Nanobody variants against a SpoU-type tRNA/rRNA methyltransferase

The target is a tRNA/rRNA methyltransferase SpoU type domain-containing protein: MVEQKAESKKSVRARANAIKSFRCKNLIAVIENPTDVKNIGTVIRNVNALGVEKVYIVDPRGALPDDWHELRTDKTVSKTSVSAVKWTFVKRFESTEACFDYLDAKGFKSIVTSPHVKGKTSIFLHEGDYTVHHKLAVWFGSEATGISDAAVERSEMCVSVPMFGMIESLNLGTSSGIVLYEVAKQRREYQSRFIWRNRRGKRAEPLPTVMPPSD

The starting nanobody, numbered sequentially along the chain, is: QVQLVESGGGSVQAGGSLRLSCAASGSPLSDYLVGWFRQAPGKEREGVAALNSGLGSTYYANSVKGRFTVSLDNAKNTVYLQMNSLKPEDTALYYCAAGTALVKPSYFSNHVAYWGQGTQVTVSA

All structures and binding outcomes here are computed predictions, not measurements.

1. The binder bearing T100N is predicted to hold the target better than the starting design, our first baseline. In CDR3, threonine simply rests against target T121, whereas asparagine keeps that contact and hydrogen-bonds to the target's E156 backbone, plausibly because its amide reaches farther. Elsewhere, binder N52 gains a hydrogen bond to target D129, while binder N110 loses one to target E127. T100N is carried forward.

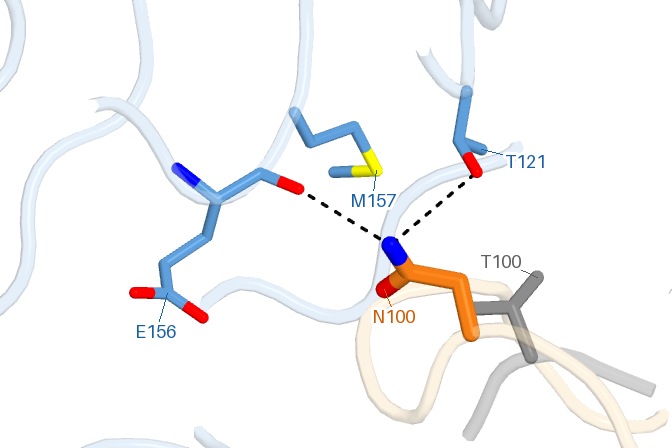
T100N near T121, E156 and M157, with the old side chain in gray, the new one in orange and target residues in blue. Dashes in these pictures mark polar contacts in a single prediction; the description keeps to bonds found in a majority of the models.

2. The binder with V103I should bind about as avidly as the baseline. This CDR3 valine only grazes target I123, E127 and D129. Isoleucine settles against I123, a reasonable hydrophobic pairing, but the added contact apparently counts for little. Valine stays.

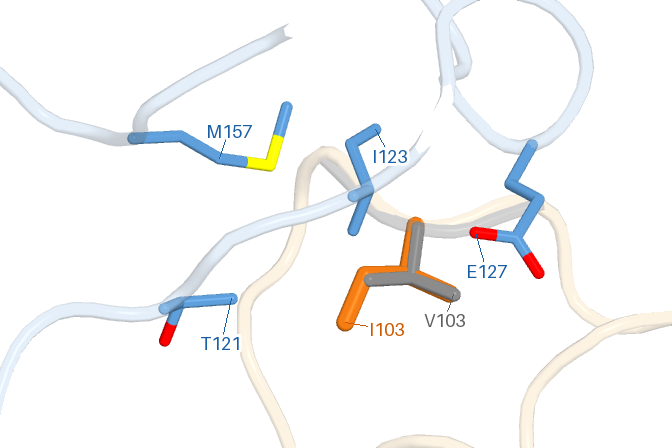
V103I with target T121, I123, E127 and M157.

3. The Y107L variant performs far worse than the baseline in the model. The CDR3 tyrosine lies against target H126 and E127, and leucine keeps only E127, suggesting that the broad ring is needed to reach the helical histidine. Binder N52 and N100 also lose their hydrogen bonds to target D129 and E156. A new salt bridge from binder K104 to target E182 does not compensate.

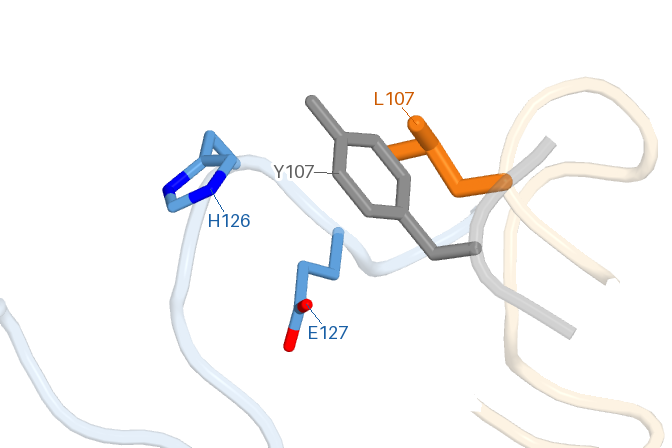
Y107L beside target H126 and E127.

4. Modeling suggests that with N100S the binder loses affinity relative to the baseline. Serine makes no lasting contact, giving up both target T121 and the bond to the E156 backbone. Binder N110 regains its bond to target E127, and N52 loses its bond to D129. Since threonine also misses E156, a short hydroxyl side chain seems unable to replace the amide.

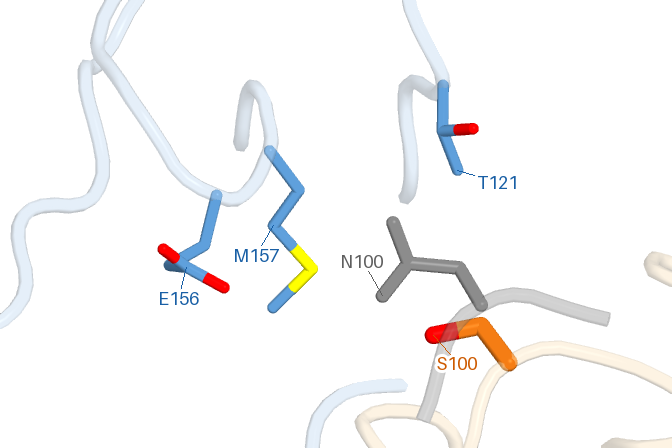
N100S with target T121, E156 and M157.

5. Per the model, L55R moves binding neither up nor down from the baseline. This CDR2 leucine touches target T131 and Y190. Arginine keeps both, adds V132 and hydrogen-bonds to T131, while binder N52 loses its bond to target D129 and N110 recovers its bond to E127. The gains and losses may simply cancel, and leucine stays.

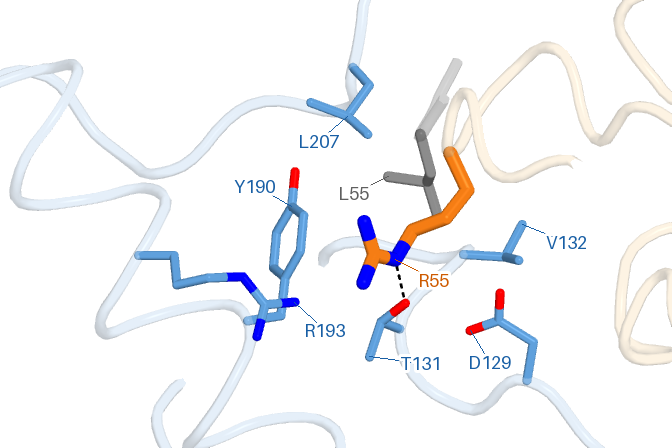
L55R near target D129, T131, V132 and Y190, with the old binder laid onto the new pose.

6. Carrying H111F, the binder forms a weaker predicted interaction than the baseline does. The CDR3 histidine sits against target I123 and E127 and hydrogen-bonds to the glutamate. Phenylalanine keeps the packing but cannot make the bond. The likely difficulty is a bulky, wholly nonpolar ring held against a carboxylate.

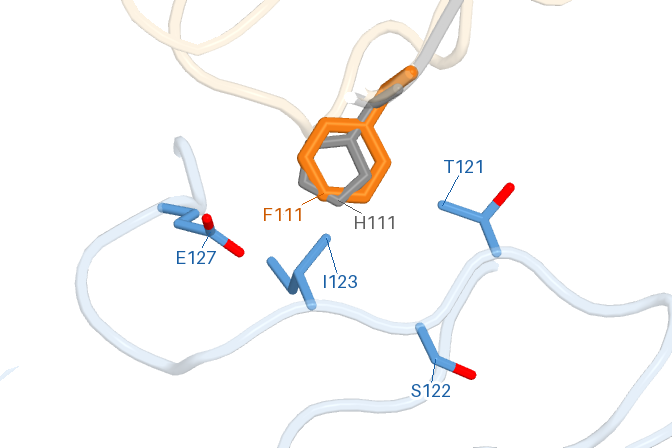
H111F with target T121, S122, I123 and E127.

7. The binder bearing L102M is expected to grip the target better than the baseline. This CDR3 leucine makes a backbone-to-backbone hydrogen bond with target D129 and nestles among V132, H133, E156 and M157. Methionine keeps the bond and all of these neighbors except V132, and it reaches target Y130 and the strand residues I111 and L136. Its longer, flexible chain probably fills this partly hydrophobic pocket more deeply. The baseline becomes T100N+L102M.

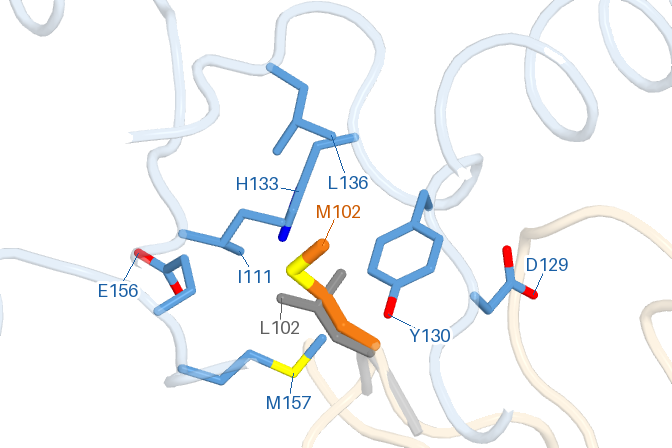
L102M among target I111, D129, Y130, H133, L136, E156 and M157.

8. The binder with V103N should bind far less avidly than the baseline. Like valine, asparagine only brushes target I123, E127 and D129, and the one contact lost is between binder M102 and target L136. That hardly explains so large a drop. With isoleucine tolerated, I suspect that a branched, nonpolar residue here helps shape the loop.

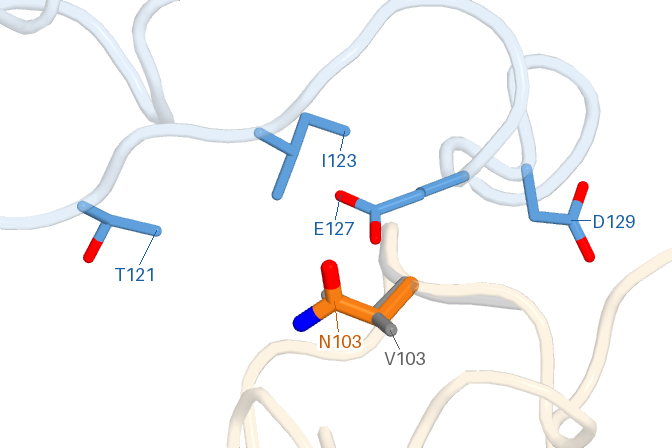
V103N with target T121, I123, E127 and D129.

9. Against the target, the Y107D variant is predicted to perform worse than the baseline. Aspartate still touches target E127 but, like leucine, loses H126. It also brings a negative charge close to the glutamate. Repulsion may contribute, although uncharged leucine fares worse still, so the missing ring is the better common explanation.

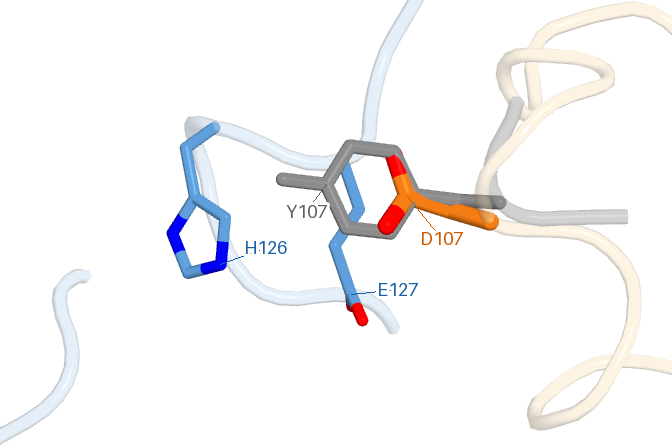
Y107D beside target H126 and E127.

10. Modeling suggests that with K104M the binder retains the baseline's affinity. The CDR3 lysine hydrogen-bonds to the target's H126 backbone and lies along E127, G128 and D129. Methionine gives up the H126 bond and the E127 packing, but keeps G128, D129 and a main-chain hydrogen bond to E127. The backbone and the long aliphatic stem therefore seem to matter more than the charge. Lysine stays.

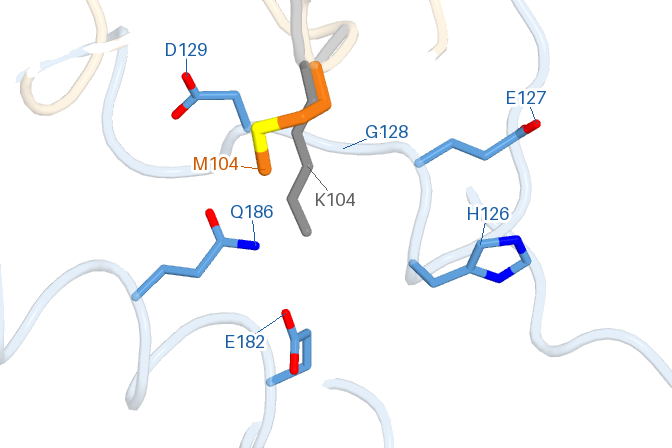
K104M with target H126, E127, G128, D129, E182 and Q186.

11. Per the model, G54M leaves binding about level with the baseline. This CDR2 glycine has no persistent contact with the target, while methionine reaches V132. There is evidently room for a side chain, but this hydrophobic contact brings no clear benefit, and the mutation is not kept.

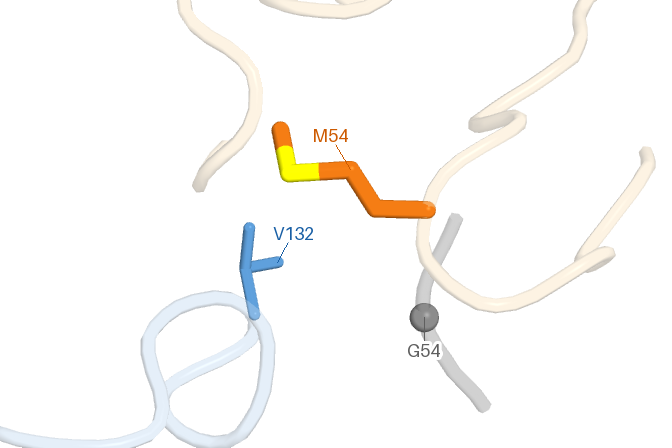
G54M beside target V132, with the old binder laid onto the new pose.

12. Carrying H111N, the binder forms a modeled interaction that roughly matches the baseline's. Asparagine loses histidine's packing and hydrogen bond with target E127 and only skims T121 and I123, while binder N100 gains a hydrogen bond to T121. The E127 bond thus looks dispensable, so its loss alone probably does not explain H111F. A smaller polar group appears easier to accommodate than a phenyl ring. Histidine stays.

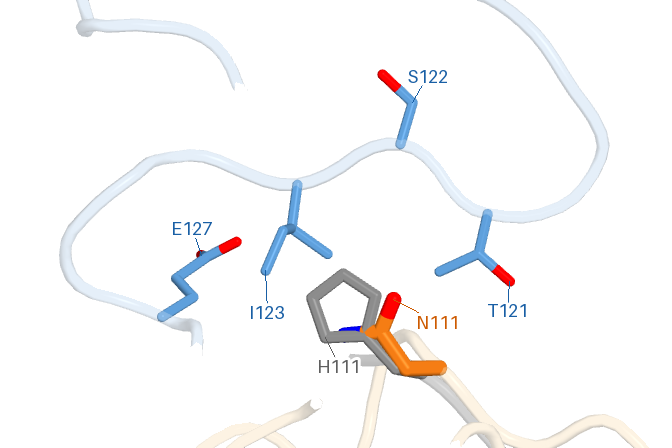
H111N with target T121, S122, I123 and E127.

13. The binder bearing G54L is predicted to stick to the target better than the baseline. Leucine meets target V132, which glycine cannot reach, and binder M102 now touches V132 too, letting go of target Y130 and L136. Methionine at 54 also reaches V132 without a benefit, so that contact alone is not the explanation. Leucine's branched, less flexible shape may fit better. The baseline becomes T100N+L102M+G54L.

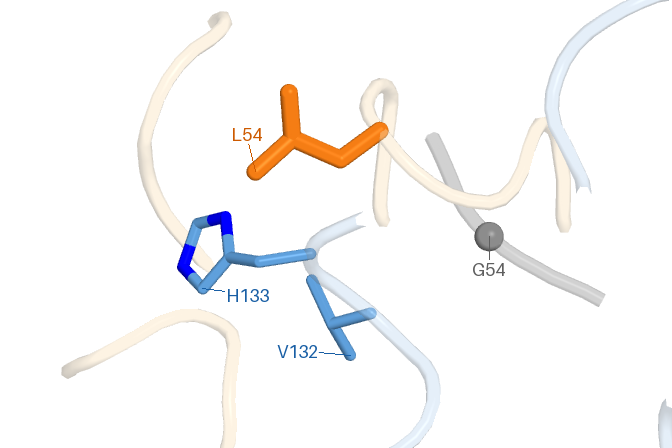
G54L near target V132 and H133, with the old binder laid onto the new pose.

14. The binder with Y107E should bind far less avidly than the baseline. Glutamate loses tyrosine's contact with target H126 and puts a like charge next to E127. Over in CDR2, binder L54 comes away from target V132, and a gained contact between binder N100 and target T121 does not make up for it. Lengthening the acidic side chain is apparently no substitute for the ring.

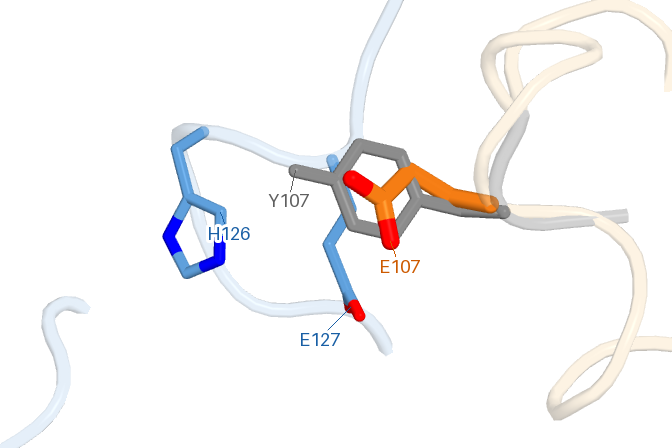
Y107E beside target H126 and E127.

15. The M102H variant performs far worse than the baseline in the model. Histidine keeps the backbone bond to target D129 and the contacts with V132, E156 and M157, and it hydrogen-bonds to H133. However, it loses methionine's contact with target I111, the binder shifts position, and N100 loses its bond to the target's E156 backbone. A rigid, polar ring seems poorly suited to a pocket that accepts leucine and favors methionine.

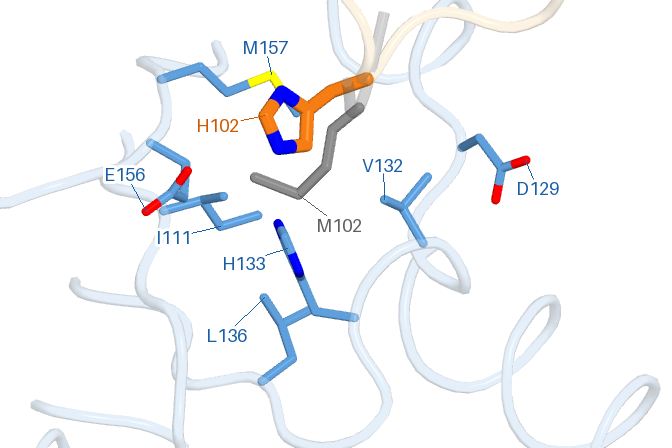
M102H among target I111, D129, V132, H133, L136, E156 and M157.

16. Modeling suggests that with Y107K the binder loses much of the baseline's affinity. Lysine touches target E127 without forming a salt bridge and again misses H126. Binder L54 loses target V132, while M102 picks up Y130. With aliphatic, acidic and basic replacements all falling short, the likeliest requirement is tyrosine's ring against H126, rather than any particular charge.

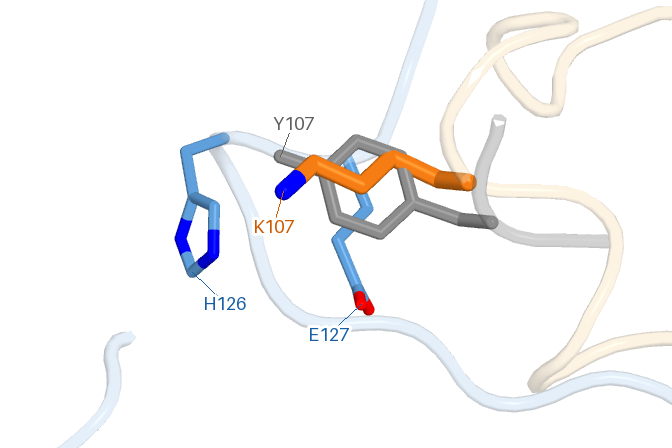
Y107K beside target H126 and E127.

17. Per the model, L55I moves binding neither up nor down from the baseline. Leucine 55 now rests on target V132, and isoleucine does the same, although the binder shifts and its N100 gains contact with target T121. Together with the arginine result, this suggests a permissive position. Leucine stays.

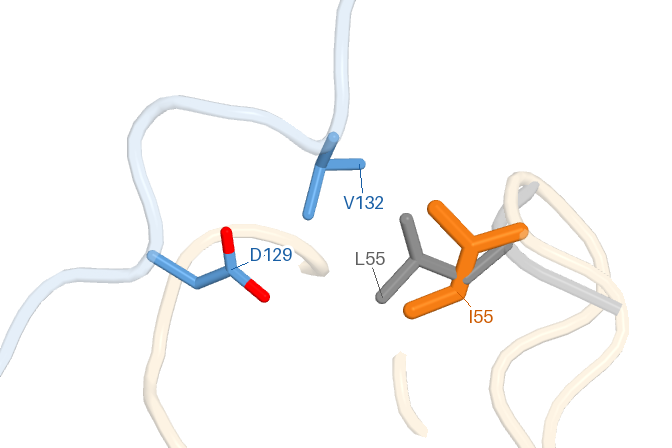
L55I near target D129 and V132, with the old binder laid onto the new pose.

The best design is T100N+L102M+G54L, with a confidently modeled interface and far better predicted binding than the starting nanobody: QVQLVESGGGSVQAGGSLRLSCAASGSPLSDYLVGWFRQAPGKEREGVAALNSLLGSTYYANSVKGRFTVSLDNAKNTVYLQMNSLKPEDTALYYCAAGNAMVKPSYFSNHVAYWGQGTQVTVSA

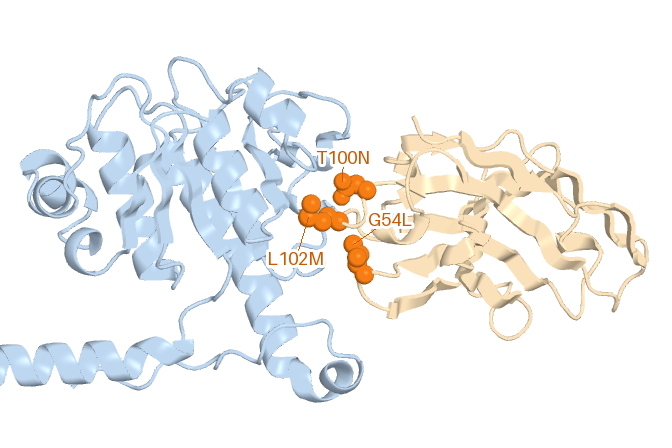
The final complex, with the target in pale blue, the binder in pale orange and the side chains changed by G54L, T100N and L102M as orange spheres.

The predictions favor a binder whose CDR3 runs along the target's H126 to H133 stretch, held by main-chain hydrogen bonds from binder 102 to target D129 and from binder 104 to target E127. Position 102 does best with a long, flexible hydrophobic side chain, methionine, which fits among target I111, V132, H133, E156 and M157. Position 100 favors asparagine, whose amide can reach target E156. Position 107 favors tyrosine, lying against target H126 and E127, though no other aromatic residue is tested there. In CDR2, leucine at 54 against target V132 is preferred to glycine or methionine.

There is more latitude at binder 55 (leucine, isoleucine or arginine), 104 (lysine or methionine) and 111 (histidine or asparagine), while 103 accepts either valine or isoleucine. The models argue against aliphatic or charged replacements at 107, histidine at 102 and asparagine at 103, and less strongly against serine or threonine at 100 and phenylalanine at 111. Overall they favor side chains that fit the surface and preserve neighboring contacts, and an extra hydrogen bond or hydrophobic touch does not by itself ensure better predicted binding.